Q: How does a small protein grip a surface that mixes greasy side chains, an exposed strand edge and flexible charged groups? That is the problem posed by GEO12048p1, from Schizophora.

Target: MQEAETDPKRTKSYVEEVFRKVQEKPGVEDILIMNHSGVPVKTSMDRQEGLQYACLYDNLREKCQAFLSKMEPAQNLTLLRVRTKYHEVLITPDAKITVLVVQNAKDTFLNIKG

Starting minibinder: MSLALLLKLLEIYDDPNDGNSIDILIISNKGVIDIILETDDIDDIENAGDVMEELYEKLEEIYEEIKKER

Predicted starting complex, target first:
Amino acid sequence: MQEAETDPKRTKSYVEEVFRKVQEKPGVEDILIMNHSGVPVKTSMDRQEGLQYACLYDNLREKCQAFLSKMEPAQNLTLLRVRTKYHEVLITPDAKITVLVVQNAKDTFLNIKG
Amino acid sequence: MSLALLLKLLEIYDDPNDGNSIDILIISNKGVIDIILETDDIDDIENAGDVMEELYEKLEEIYEEIKKER
């Protein structure tokens, strides 16, 4: 039952399902799904922004994976979270795609504390 | 399978950024590494290279510290 990874229709269906599941989460501003070459497959960003994010964060993902492999050859990145003062970017490699999510939770977190 | 972790983290919001640094959380199949960088310019593509170099230097420091511990 692993033939779905080589079938373009099943890959497209999986991408659509992932996009929808992520979109339902709180504070999600944008979603960028890339192939393993760092090329956007589906995104909520405009074209230029999506390409900039893909270039930046797939390169960062690669650097982090290289470090992990240096520590132990079998060590693989599960998730990378980059928290800036503006938002959080979460990157997870998954089978044939890499999922990148931009989350803005500043108002939600502050309301919980108050 | 990594997707499950992503979906769980998107529902769990712990702390906001303090505004003067970049917090990088690296989760692997073997553990978790948390790195704080003194720059907030990763969103600017021209500065991404400098941020990556700083990250790499921090990762080397962490690697050396881990090798010392038992």

A: The binder lays its first helix across the target's sheet, pairs a strand with that edge, and rests its second helix on a target helix. Every structure and effect here is predicted, with no binding measurements behind it.

Q: Take the binder replacements L7R and N29K. Leu7 touches target Lys21, Val22 and Lys25, while Asn29 hydrogen-bonds to the target backbone at Ala74, Asn76 and Thr78.

A: The calculation disfavors this mutant. Arg7 finds no lasting partner, Lys29 loses those bonds, and the binder shifts. Positive charge probably sits poorly beside the target's lysines.

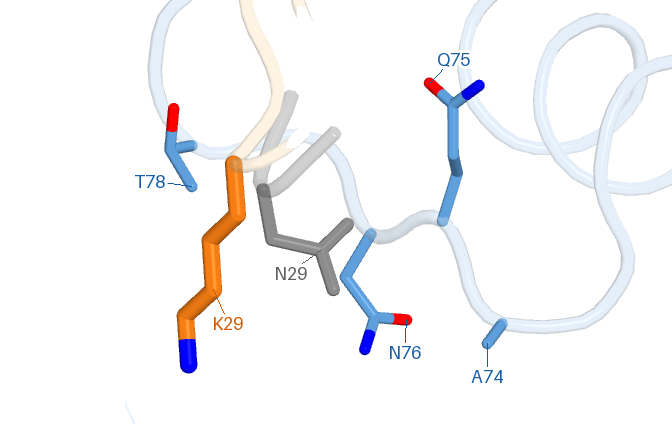
N29K near target Ala74, Asn76 and Thr78, with the old side chain gray, the new one orange and target residues blue. Each close-up shows one of several predicted models, with close polar atoms joined by dashes; the text goes by what most predictions agree on, which may be fewer bonds.

Q: What about L6F, D40N, Y56H and L59R? Leu6 nestles among target Leu79, Leu90, Thr92, Val99 and Val101. Asp40 grazes Lys85, Tyr56 has no steady partner, and Leu59 touches Phe67.

A: A predicted loss. Phe6 misses target Val99, the other new residues make no lasting contact, and the binder moves. The ring may fit poorly, and Arg59 gives up nonpolar packing.

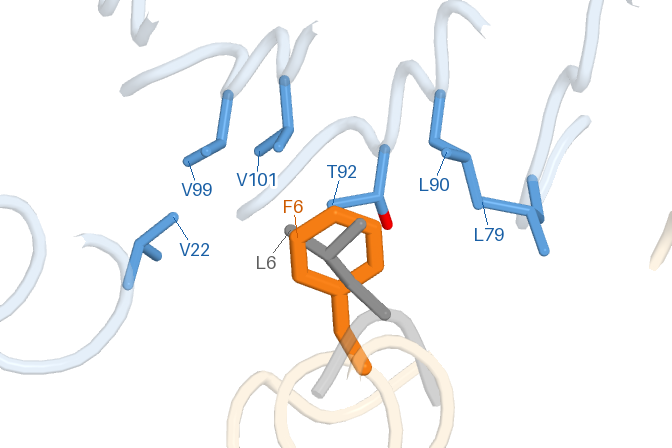
L6F among target Leu79, Leu90, Thr92, Val99 and Val101.

Q: And L7V, E11A, N17L and I45M? Leu7 lies on target Lys21, Val22 and Lys25, Glu11 pairs with Lys25, Asn17 touches Lys85, and Ile45 is free.

A: No predicted change. Val7 keeps only target Lys25 and the salt bridge goes, but Leu17 reaches Arg83 and Thr84, and Met45 reaches Gln52 and Leu56. These effects may cancel.

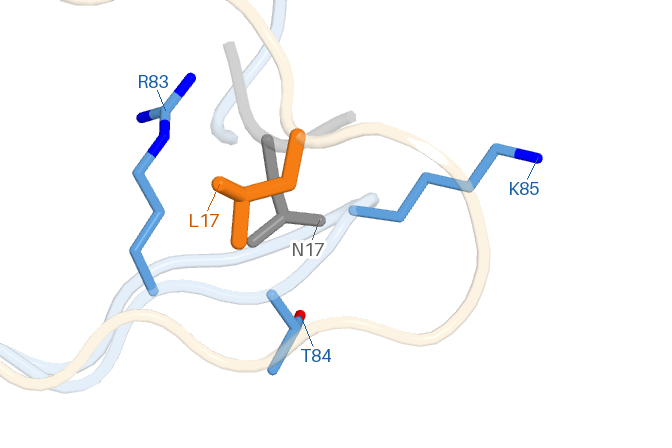
N17L near target Arg83, Thr84 and Lys85.

Q: How do S2N and I66W fare? Ser2 touches target Thr78, and Ile66 touches Met71.

A: They are expected to help, and this becomes the working design. Asn2 adds target Thr92 and a hydrogen bond to the Pro93 backbone, while Trp66 stays on Met71. Either the bond or the broader ring could be responsible.

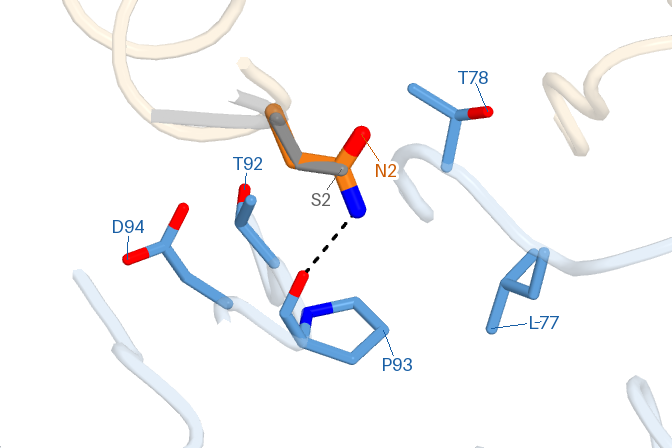
S2N near target Thr78, Thr92 and Pro93.

Q: Consider Y13P, D14E, P16G and L25T. Tyr13 touches target Pro26, Asp14 pairs with Arg81 and Arg83 near Glu88, Pro16 brushes Arg83, and Leu25 backbone-pairs with Arg81.

A: A predicted gain, and all are carried forward. Pro13 adds target Lys106 and Phe109. Glu14 keeps the Arg81 bridge and bonds to Lys106 through its backbone, Gly16 bonds to Arg83 and Asp107, and Thr25 preserves the pairing. The reshaped loop probably fits better.

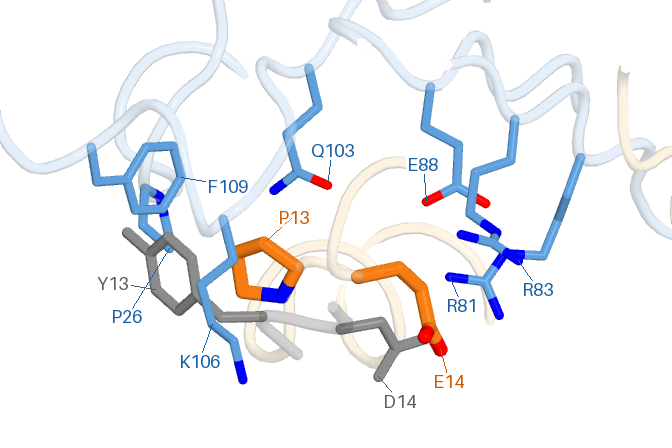
Y13P and D14E near target Pro26, Arg81, Arg83, Lys106 and Phe109.

Q: What of L9F, E14G, I24T and K30E? Leu9 touches target Leu79 and Leu90, Glu14 holds Arg81 and Lys106, Ile24 touches Val82, and Lys30 pairs with Glu72 beside Gln75.

A: This is expected to be a much weaker binder. Phe9 adds target Arg81 and Glu30 makes a backbone bond to Thr78, but both salt bridges and the Val82 packing vanish, plausibly outweighing those additions.

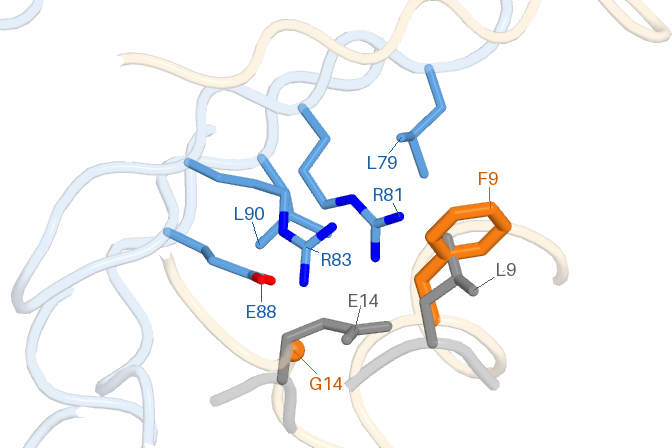
E14G and L9F near target Leu79, Arg81, Arg83 and Leu90.

Q: And L5A, P13E and I24R? Leu5 covers target Leu79, Pro13 meets Pro26, Lys106 and Phe109, and Ile24 covers Val82.

A: The calculation strongly disfavors them. All three positions lose contact and the binder shifts, probably because short or charged side chains cannot replace that nonpolar packing.

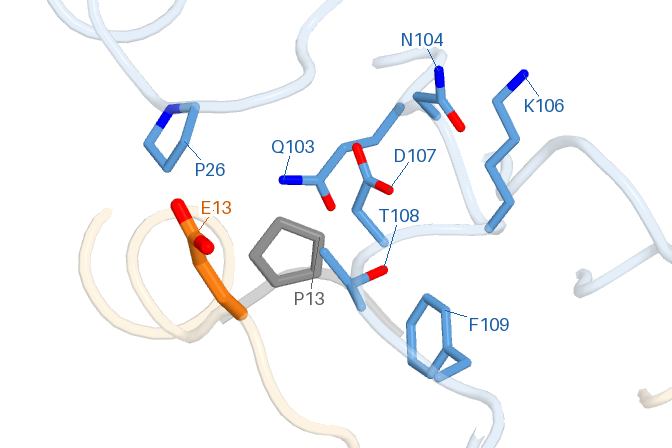
P13E near target Pro26, Lys106 and Phe109.

Q: What happens with I27Y and G31Q? Ile27 backbone-pairs with target Thr78 and Leu79 and packs against the latter. Gly31 has no steady partner.

A: A large predicted loss. Tyr27 disengages, and Gln31 takes over the pairing in a shifted pose. Tyrosine may be too bulky for this strand position.

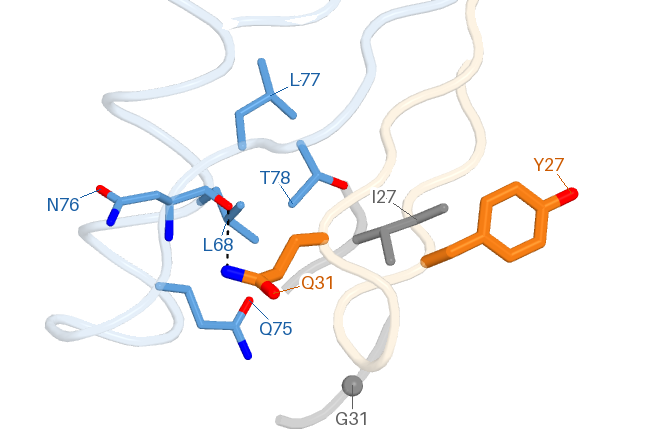
G31Q and I27Y near target Leu68, Gln75 and Thr78, with the old binder superimposed on the new pose.

Q: How about L7Y, D23K and I26W? Leu7 rests on target Lys21, Val22 and Lys25, Asp23 pairs with Arg83, and Ile26 touches Cys64, Leu68 and Leu80.

A: They are expected to hurt. Tyr7 keeps its partners and Trp26 adds target Phe67 and Leu77, but Lys23 puts positive charge beside Arg83. Repulsion or crowding could explain it.

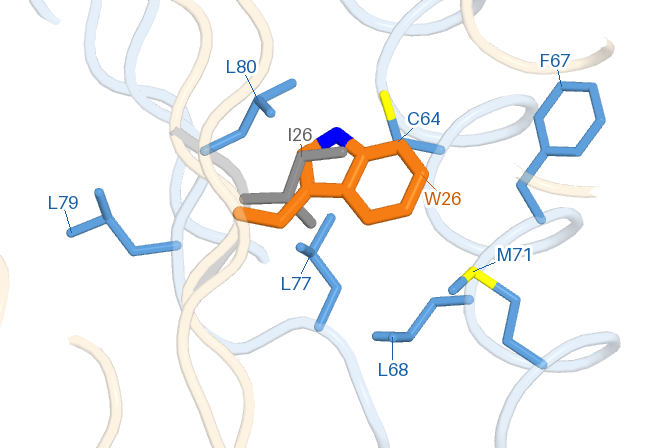
I26W among target Cys64, Phe67, Leu68, Leu77 and Leu80.

Q: Take M1S, I12H and D23L. Met1 skims target Asp94, Ile12 skims Arg81, and Asp23 holds Arg83 through backbone bonding, packing and a salt bridge.

A: The calculation favors this mutant, which becomes the working design. Ser1 and His12 have no steady partners. Leu23 keeps the backbone bond and packing, and binder Asn17 now also engages target Arg83. That salt bridge appears dispensable, though no single replacement can take the credit.

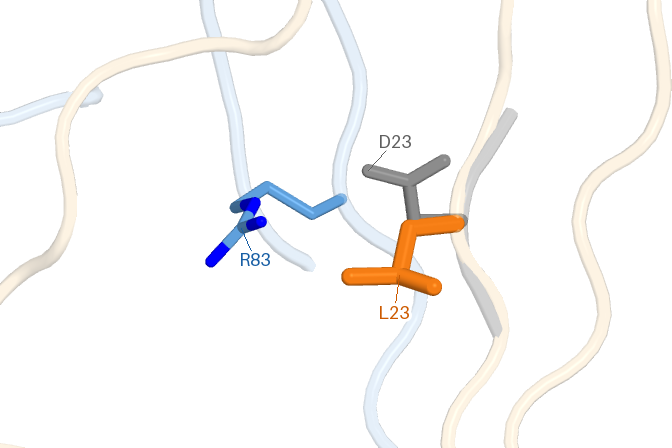
D23L beside target Arg83.

Q: And N29D, D43E, Y56W and L59Y? Asn29 bonds to target Ala74, Asn76 and Thr78, Asp43 to Thr84 and His87, and Tyr56 now to Asn59 and Leu60. Leu59 touches Phe67.

A: A weaker binder is expected. Asp29 keeps target Asn76 and Tyr59 adds Cys64, but Glu43 and Trp56 hardly reach the target. Lost hydrogen bonds are a plausible cause.

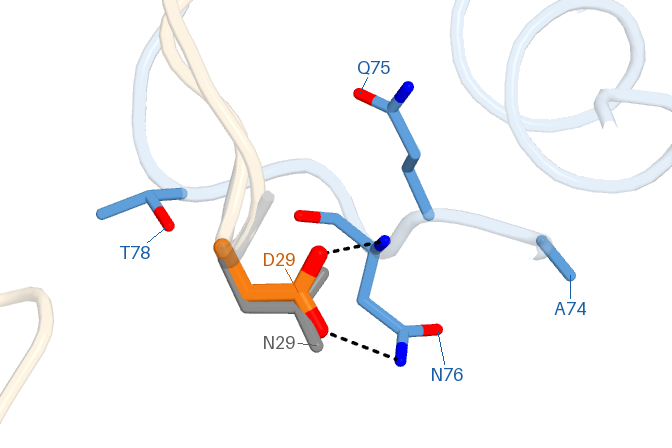
N29D near target Ala74, Gln75, Asn76 and Thr78.

Q: What about L6D, E14Y, D15E and E60R? Leu6 fills the patch around target Leu90, Glu14 now pairs with Arg83, Asp15 bonds to Asp107, and Glu60 pairs with Lys70.

A: They are expected to hurt badly. Asp6 and Arg60 disengage, Tyr14 merely leans on target Arg83, Glu15 grazes Phe109, and the binder shifts. Charge on that greasy patch is probably costly, as are the broken salt bridges.

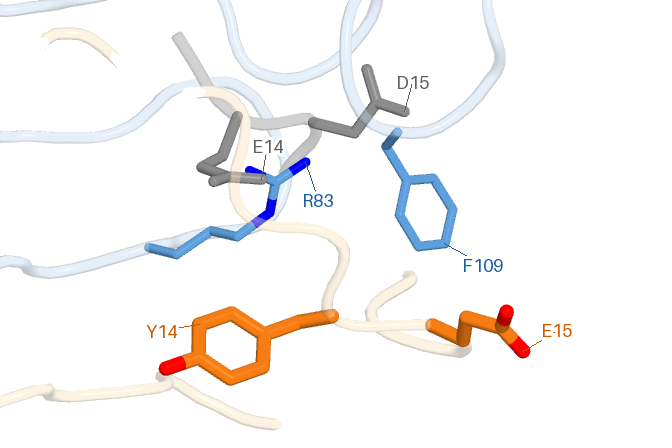
E14Y and D15E near target Arg83 and Phe109, with the old binder superimposed on the new pose.

Q: Consider L9F, M52T and W66Y. Leu9 touches target Leu79, Arg81 and Leu90, Met52 spans Leu56, Tyr57 and Leu60, and Trp66 covers Met71.

A: A predicted loss. Tyr66 adds a bond to target Glu72, but Phe9 loses Leu90 and Thr52 scarcely makes contact. Thinner nonpolar packing likely explains it.

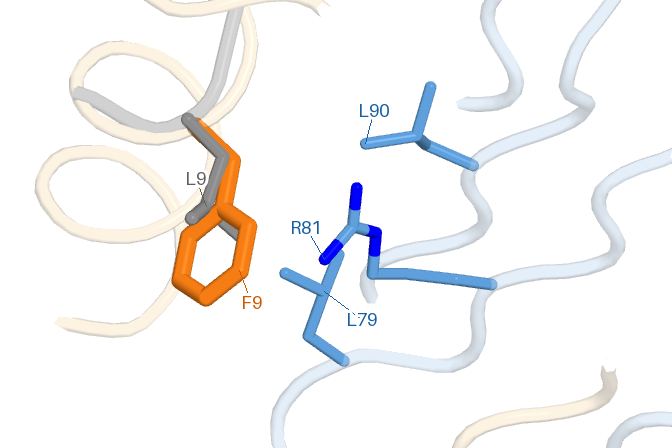
L9F near target Leu79, Arg81 and Leu90.

Q: And N2V, P13N, D15W and W66S? Asn2 bonds to target Pro93, Pro13 meets Pro26, Lys106 and Phe109, Asp15 bonds to Asp107, and Trp66 covers Met71.

A: This mutant is heavily disfavored by the calculation. Val2 loses its bond, Asn13 turns to target Gln103, Trp15 moves toward Arg83 and His87, and Ser66 nearly leaves Met71. The new contacts seem poor substitutes.

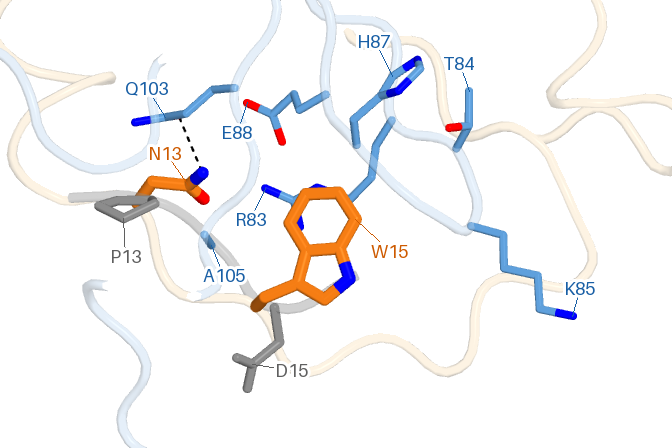
D15W and P13N near target Arg83, His87, Glu88, Gln103 and Ala105.

Q: How do D15P and G31Q fare? Asp15 bonds to the backbone of the like-charged target Asp107, and Gly31 is free.

A: The prediction is essentially unchanged. Pro15 sheds both bond and repulsion, perhaps an even trade, while Gln31 bonds to target Gln75. This points toward I27Y as the earlier disruption.

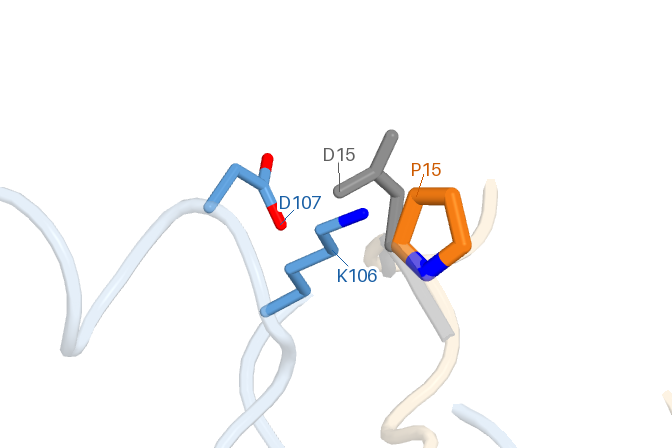
D15P near target Lys106 and Asp107.

Q: What of E14Q, D15E and L59P? Glu14 pairs with target Arg83, Asp15 bonds to Asp107, and Leu59 touches Phe67.

A: The calculation disfavors them. Gln14 trades the salt bridge for a hydrogen bond, Glu15 moves to target Lys106, and Pro59 leaves Phe67. Proline may also distort the binder's helix.

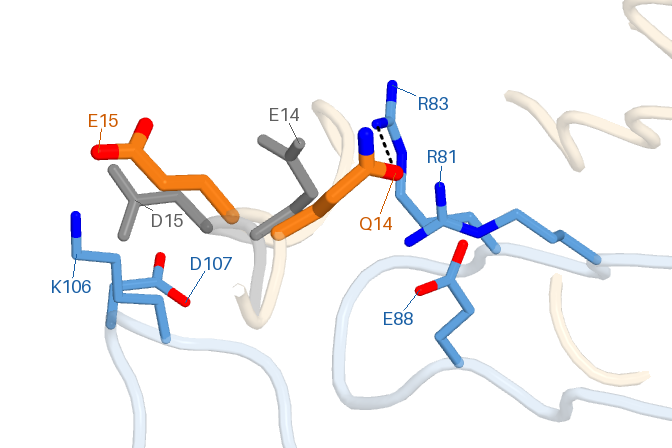
E14Q and D15E near target Arg81, Arg83, Lys106 and Asp107.

Q: And N29D, I45L and A48I? Asn29 bonds to target Ala74, Asn76 and Thr78, Ile45 touches Gln52, Tyr53 and Leu56, and Ala48 touches Leu56.

A: Neither gain nor loss is predicted, so the working design stays. Asp29 keeps only target Asn76, Leu45 sits on Tyr53, His87 and Val89, and Ile48 adds Val82. Extra packing may offset the lost bonds.

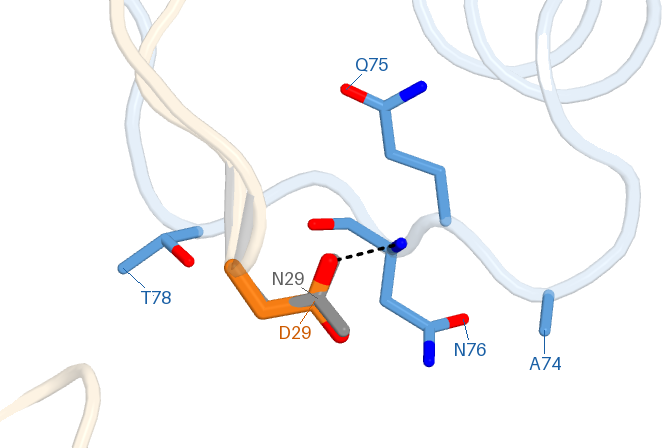
N29D beside target Ala74, Gln75, Asn76 and Thr78.

Q: Which design comes out best?

A: The one carrying M1S, S2N, I12H, Y13P, D14E, P16G, D23L, L25T and I66W. It is expected to be a much stronger binder than the start, with a confidently modelled interface.

Final sequence: SNLALLLKLLEHPEDGNDGNSILITIISNKGVIDIILETDDIDDIENAGDVMEELYEKLEEIYEEWKKER

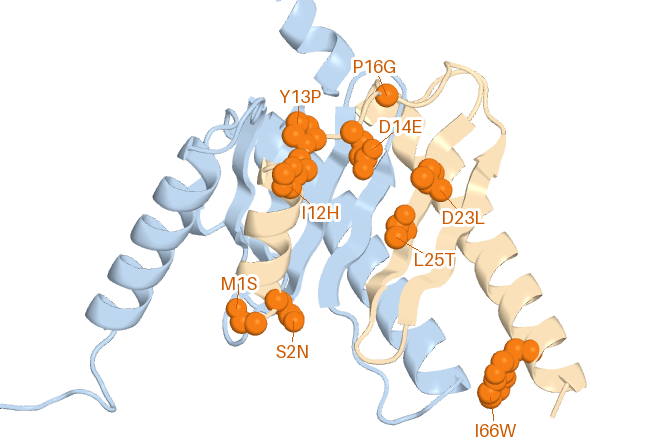
The final complex, with the target pale blue, the binder pale orange and side chains that differ from the start as orange spheres.

Q: What does this target want from a binder?

A: Because replacements came in groups, individual preferences remain inferences. The predictions favor leucines at binder positions 5, 6, 9 and 10 over the target's sheet, and a strand at 23 to 27 whose backbone pairs with the target's edge, with isoleucines at 24, 26 and 27. They favor Pro13, an acidic residue at 14 near the target's arginines, and flexible Gly16. Along the target's helix, they favor nonpolar Met52, Leu59 and Trp66, while Asn2, Asp43 and Tyr56 supply hydrogen bonds at the rim.

The predictions argue against charge at binder positions 6, 13 and 24, positive charge facing target Lys25 or Arg83, rings at 6, 9, 26 and 27, and proline within the second helix.